# Fitting a nanobody to the loops of a cupin barrel

A phenylalanine sits on a loop of our target, an oily ring in a site otherwise rich in charged side chains and glycines. The target is a Cupin 2 conserved barrel domain-containing protein from Actinomycetes, and the binder is a nanobody.

Target sequence: MTADSEADGALPRKLGNTAELTAAPIETADVAWKLELGDRHLDSNLIRLAPHGSIAAHTGGEVDVLVHVLAGSGTVGAESGDISVGAGDLLWLPRFSKRSFTAGEQGLSYLTVHTHREASLTIEPFDGDRGR

Starting nanobody: QVQLQESGGGLVQPGGSLRLSCAASGFTFSEYEMYWVRQAPEKGLEWVSTIDPVTLNTYYKDSVKGRFTVSRDNAKNTLYLQMNSLKPEDAAQYYCATLIREGRKVILYRGQGTQVTVSS

Predicted complex (target, then binder):
Amino acid sequence: MTADSEADGALPRKLGNTAELTAAPIETADVAWKLELGDRHLDSNLIRLAPHGSIAAHTGGEVDVLVHVLAGSGTVGAESGDISVGAGDLLWLPRFSKRSFTAGEQGLSYLTVHTHREASLTIEPFDGDRGR
Amino acid sequence: QVQLQESGGGLVQPGGSLRLSCAASGFTFSEYEMYWVRQAPEKGLEWVSTIDPVTLNTYYKDSVKGRFTVSRDNAKNTLYLQMNSLKPEDAAQYYCATLIREGRKVILYRGQGTQVTVSS
């Protein structure tokens, strides 16, 4: 249930409660909540993995990501090696870094926060190194 | 060897629709954020849309919001752009692209593009 429309969030307000947002069971994985306010400088997602669930390896985009583990435990596969995580932990995921997530026996729930992606992302013309 | 191959361009009247596809190979497509960018004659590359590989969150240039929809199929290594309500200013060569960090450099990869022409 989305409590807020995609309307502008010009006034301070409660966005939800993470315990309530994670109460329903899941089969594998979901994005239980995301920040959907129109005019914003931040993006945020609440991600859940069922026990032994996983997110395959992927490379982050042009933004650094702060992660707060809300519940459960798991392993983050990172370029620096595997990182064990549990409730309360904070993680730093730099831009363009490769990472994966594997939940433990109790699943894994975490909140991500990063800068809102810019509509003005500039991609410069490029030659010489393409396809090497 | 990163390869991106766009298709689906063509000639359409204003208000018409086109669906672009981009076949990807030579990298693990599901790991990377993907972009659509475009280039009109004698202009630089212009970002159009982004889609996140995990959350599938989408982002759009203001001038195309509500008209264009980006999507991806990670099982087929394919990126899509549904373009509706096309305008003459949308005419351009369209490229799918990704940014891959190689050491300390971030390198843009794109295909050869597919042409979209909008004329009455």

Every structure and outcome here reflects a prediction model's picture of the interface, and none is a lab measurement. Each round edits the best design so far, called the reference. Residues are numbered sequentially along each chain, without an antibody numbering scheme.

## CDR2 position 59 and the CDR3 loop

The starting nanobody has no reliable pose, so Y59 in CDR2 and Y109 in CDR3 have no known partners. What does Y59H/Y109P do? It underperforms in silico. The nanobody still cannot be placed with confidence, which leaves no contacts to explain the result, and the start remains the reference.

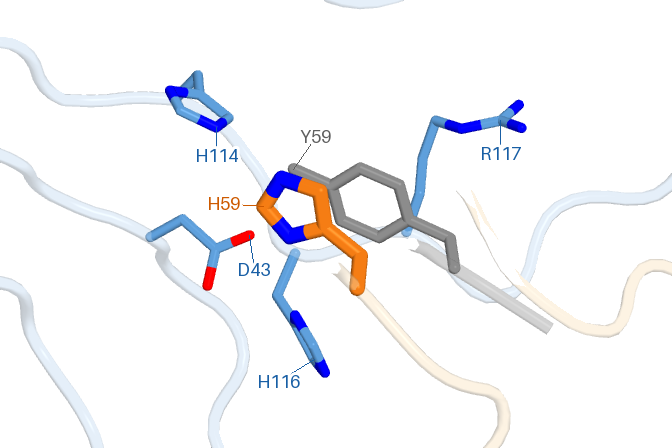
Y59H is shown with the old side chain in gray, the new one in orange, and target residues D43, H114, H116 and R117 in blue. Throughout, dashed lines are the polar contacts of just the one model drawn; the text goes by what most predictions agree on, which may be fewer bonds.

What if the same tyrosine becomes an acid, Y59D? This is a better predicted binder and becomes the reference. A pose emerges in which D59 forms a salt bridge with target R40, although it also lies near the like-charged target D43. The attraction plausibly outweighs the repulsion.

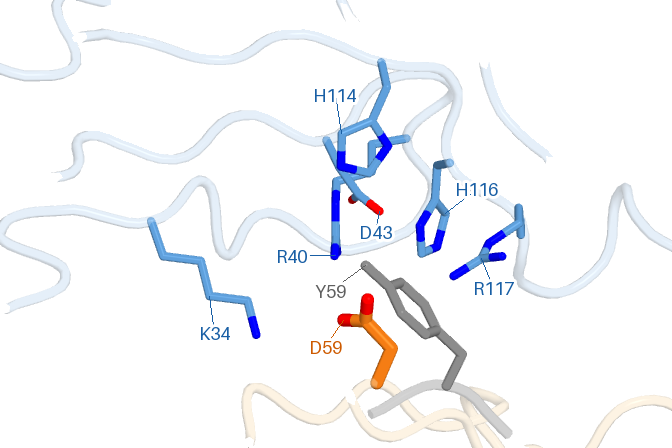
Y59D is shown with target K34, R40, D43 and R117.

In this pose, CDR3's V106 rests against the loop phenylalanine, target F96. How does V106L fare? It is a far poorer predicted binder, and the pose becomes uncertain. Leucine is longer than valine and branches farther out, so it may fit awkwardly beside the ring.

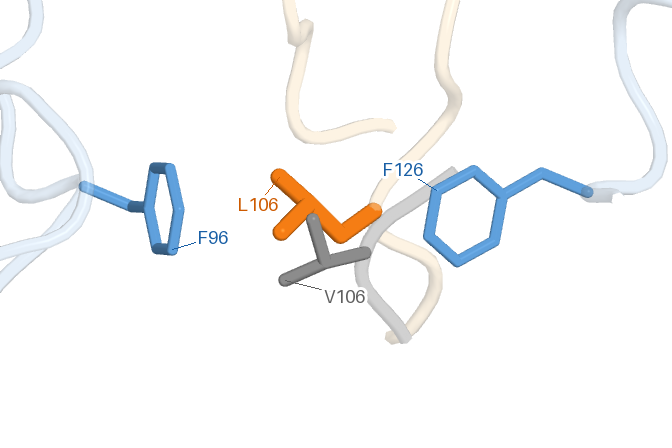
V106L appears beside target F96 and F126.

Also in CDR3, L99 lies against target E62 and F96. What follows from L99G? The design underperforms badly in silico and has no dependable pose. Glycine probably leaves a gap at the interface, and it may also loosen the loop.

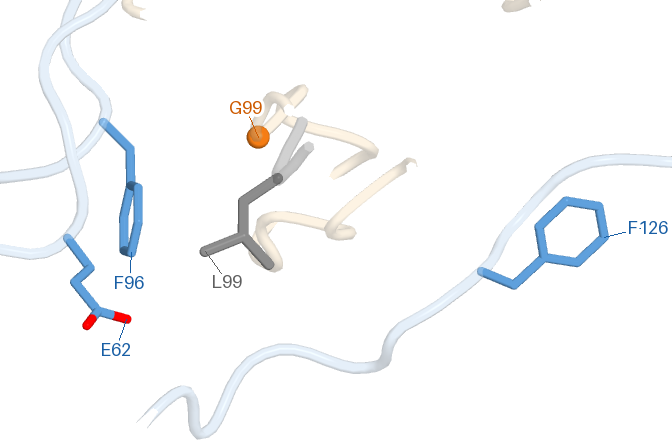
L99G is drawn with target E62, F96 and F126.

## CDR1, CDR3 and the target's glycine loop

CDR1's E31 touches target H58, hydrogen bonds with target T59 and forms a salt bridge with target K98, while the nanobody's D59 pairs with target R40. What happens with E31H/D59W? The result is a poorer predicted binder, with no trustworthy placement. Removing both salt-bridging acids is a likely cause, but the two edits cannot be judged separately.

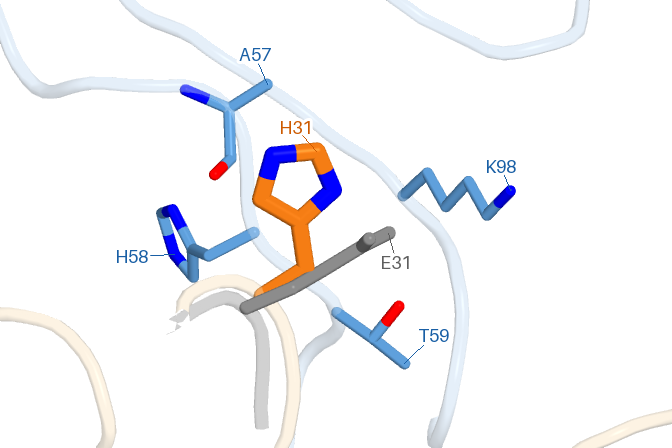
E31H is shown with target A57, H58, T59 and K98.

Back at L99, next to target E62 and F96, what does the aromatic edit L99F bring? It outperforms the reference in silico and is carried forward. F99 keeps both partners and reaches target L121 and I123, suggesting that the ring fills a hydrophobic patch more completely. Elsewhere, the nanobody's Y35 gains a hydrogen bond to the backbone of target E62, and framework residues L45 and W47 pick up nonpolar contacts.

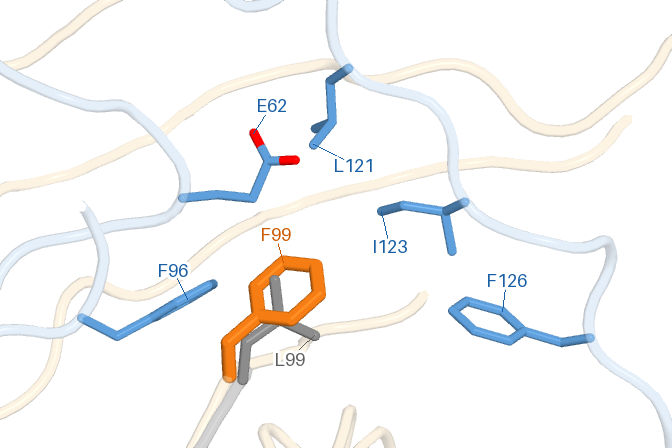
L99F sits among target E62, F96, L121 and I123.

CDR1's E33 touches target G61 and forms a salt bridge with target R117, while F99 occupies the patch just described. How does E33Y/F99W compare? It is a far better predicted binder and the new reference. Y33 gives up the salt bridge and lies across target G60 and G61. W99 keeps target E62, F96 and L121 but loses I123, and the nanobody's Y35 adds a hydrogen bond to the target E62 side chain. Glycines leave the backbone exposed, which may suit a flat ring, though this round cannot divide the credit between the edits.

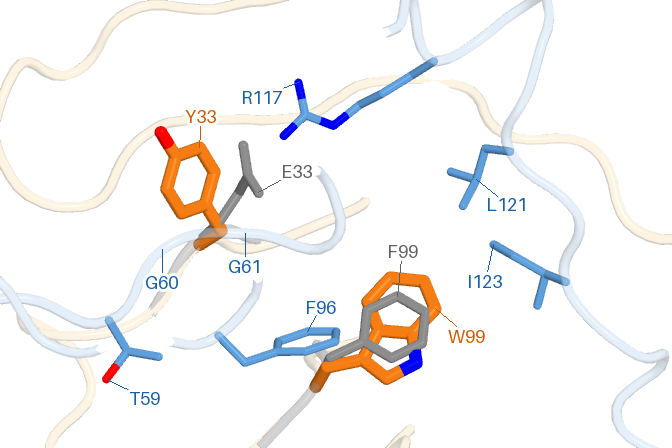
E33Y and F99W are shown with target G60, G61, F96, R117 and L121.

## Around the edges: CDR2 and CDR3

CDR2's V54 nestles against target I55, A56 and H58, and CDR3's V106 meets target F96. What comes of enlarging both, V54L/V106Y? The pair underperforms in silico. Y106 still meets the ring, but the pose shifts, L54 loses target A56, and the nanobody's Y35 loses its bond to the target E62 backbone. Extra bulk at either position could be nudging the nanobody aside.

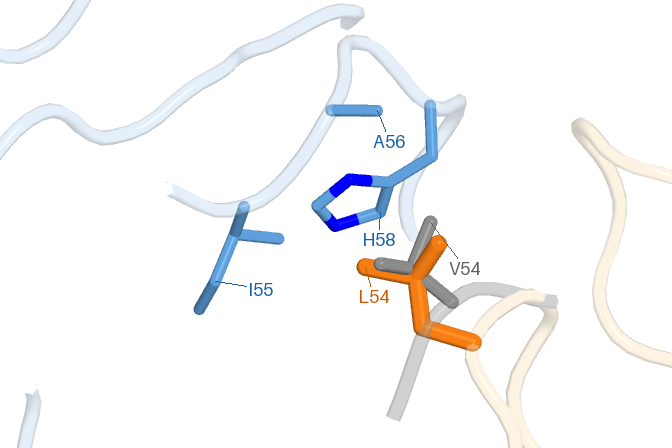
V54L is drawn against target I55, A56 and H58.

In the current reference, the nanobody's D59 no longer shows its salt bridge and simply sits near the like-charged target D43. What does restoring tyrosine, D59Y, do? It makes a far poorer predicted binder. Y59 hydrogen bonds to target D43 and leans on target H116 and R117, yet the pose moves, and CDR2 loses contacts from P53 to target H58 and from T58 to target K34. The local gains may come at the expense of the wider fit.

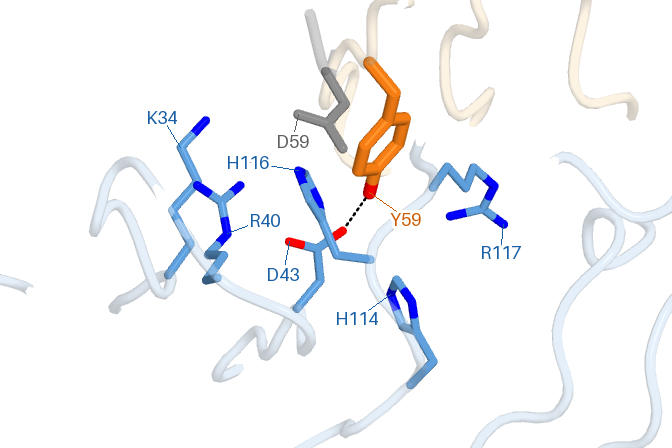
D59Y appears with target K34, R40, D43, H116 and R117.

CDR3's R101 forms a salt bridge with target E79, lies against target F96 and hydrogen bonds to that residue's backbone. How does R101M do? It underperforms in silico. Methionine preserves the contact with the ring but makes neither polar link, which probably accounts for the decline.

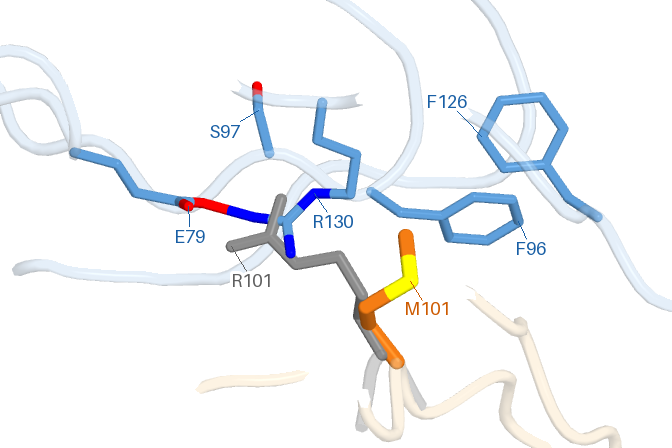
R101M is shown near target E79, F96 and S97.

## Side chains across the three CDRs

The nanobody's Y33 covers target G60 and G61. What is the effect of Y33L? Predicted binding is far poorer. Leucine reaches only target G60, and the neighboring Y35 on the nanobody loses its bond to the target E62 backbone. Hydrophobicity alone seems an inadequate substitute for a broad, flat ring.

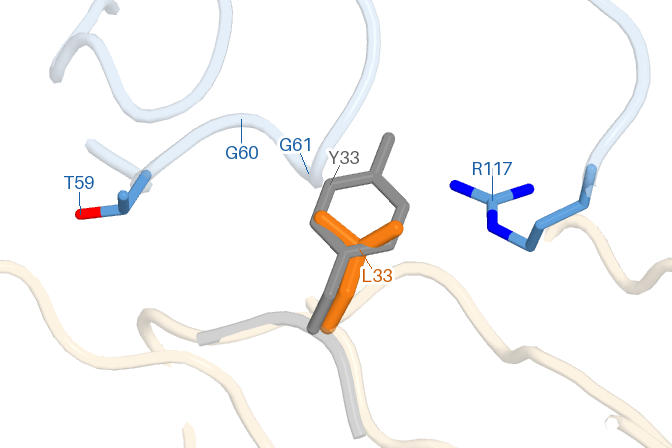
Y33L is drawn with target T59, G60, G61 and R117.

CDR2's P53 presses against target H58. Where does P53N lead? It underperforms by a wide margin in silico, and the model no longer settles on a pose. Proline may both shape the loop and offer the histidine a nonpolar face, jobs for which the flexible, polar asparagine is less suited.

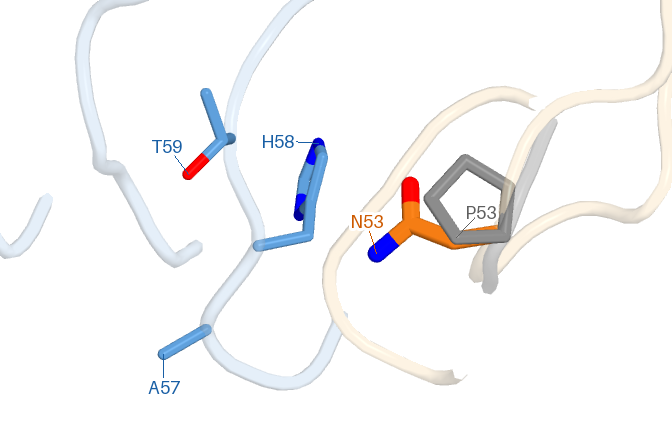
P53N is overlaid on the earlier design's pose, with target A57, H58 and T59.

CDR3's Y109 has no consistent contact with the target. What about Y109V? The variant is a far poorer predicted binder. Valine finds no lasting partner either, so direct contacts do not explain this. The nanobody loses the bond from Y35 to the target E62 backbone and the salt bridge from K61 to target E118, hinting that Y109 supports the binder's own shape.

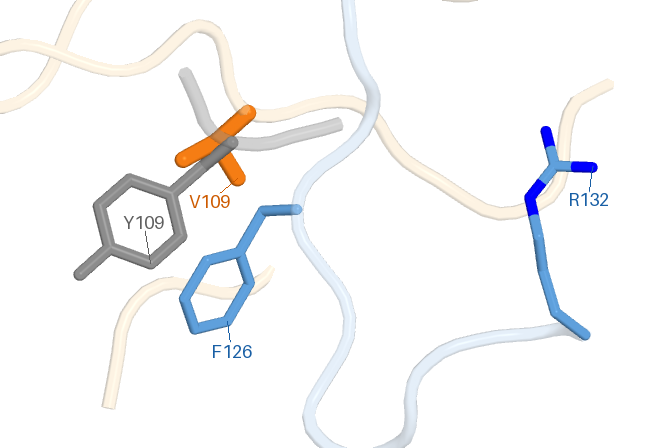
Y109V is shown with target F126 and R132.

Returning to R101 and its links to target E79 and F96, how does an aromatic replacement, R101Y, compare? It is a poorer predicted binder. Tyrosine makes no persistent contact with the target. Together with the methionine round, this suggests that arginine's reach and charged tip both matter.

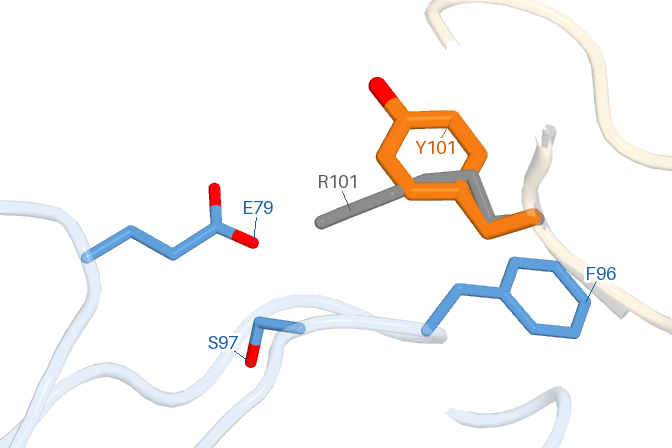
R101Y appears beside target E79, F96 and S97.

The nanobody's D59 still lies near target D43. What happens when D59N removes the charge but keeps the size? The design underperforms heavily in silico. N59 only grazes target K34, R40 and D43, while the nanobody's Y35, N57 and K65 lose polar links to target E62, K34 and E36, respectively. Since aspartate also beats tyrosine here, its charge may suit the nearby basic residues even without a steady salt bridge.

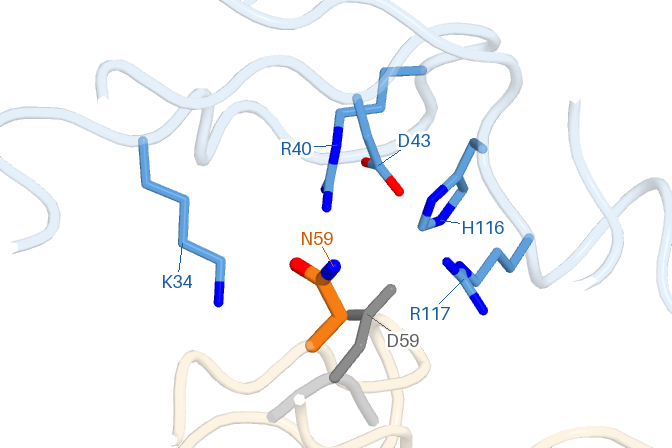
D59N is drawn with target K34, R40 and D43.

And if Y33, lying over target G60 and G61, becomes small and polar through Y33N? That gives a far poorer predicted binder. Asparagine merely brushes target T59, G60 and G61, and the nanobody's Y35 again loses its bond to the target backbone. As with leucine, the missing ring is the likely reason.

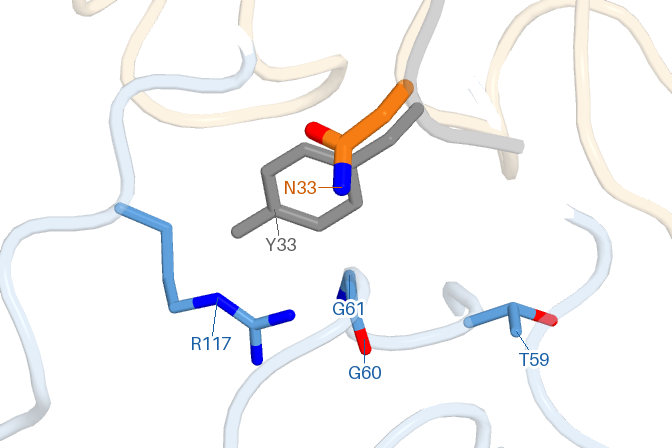
Y33N is shown with target T59, G60, G61 and R117.

## What this target wants

The best design is the reference from the seventh round, carrying E33Y/Y59D/L99W relative to the start. It is a far better predicted binder than the starting nanobody, with an interface modelled at moderate confidence.

Final sequence: QVQLQESGGGLVQPGGSLRLSCAASGFTFSEYYMYWVRQAPEKGLEWVSTIDPVTLNTDYKDSVKGRFTVSRDNAKNTLYLQMNSLKPEDAAQYYCATWIREGRKVILYRGQGTQVTVSS

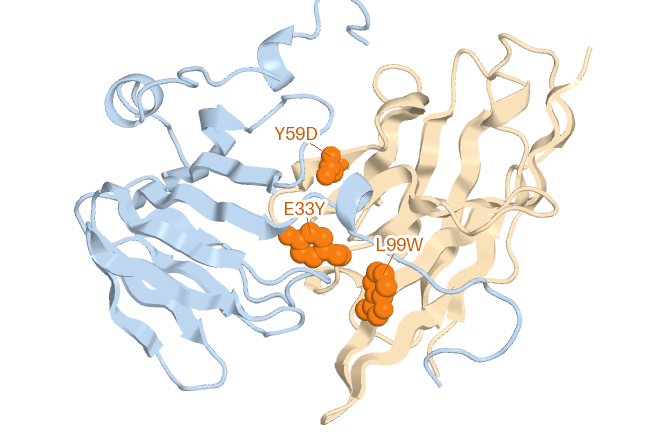
The final complex shows the target in pale blue and the nanobody in pale orange, with side chains that differ from the start as orange spheres.

The predictions favor aromatic rings at two binder positions: a tyrosine at 33 to lie over target G60 and G61, and a large ring at 99 to meet target E62, F96 and L121. They also favor two charges, aspartate at 59 near target K34 and R40, and arginine at 101 to reach target E79 and the F96 backbone. The binder's Y35 is never edited, but its hydrogen bonds to target E62 appear in two improved designs and break in several poorer ones.

Around this core, the predictions favor keeping the binder's P53, V106 and Y109, and more tentatively E31 and V54, which change only in paired edits. They disfavor smaller, nonaromatic side chains at 33 and 99, neutral replacements at 59 and 101, and added bulk at the valines. They also argue against judging a residue by its own contacts: the binder's D59 looks repelled and its Y109 looks idle, yet replacing either sharply worsens predicted binding.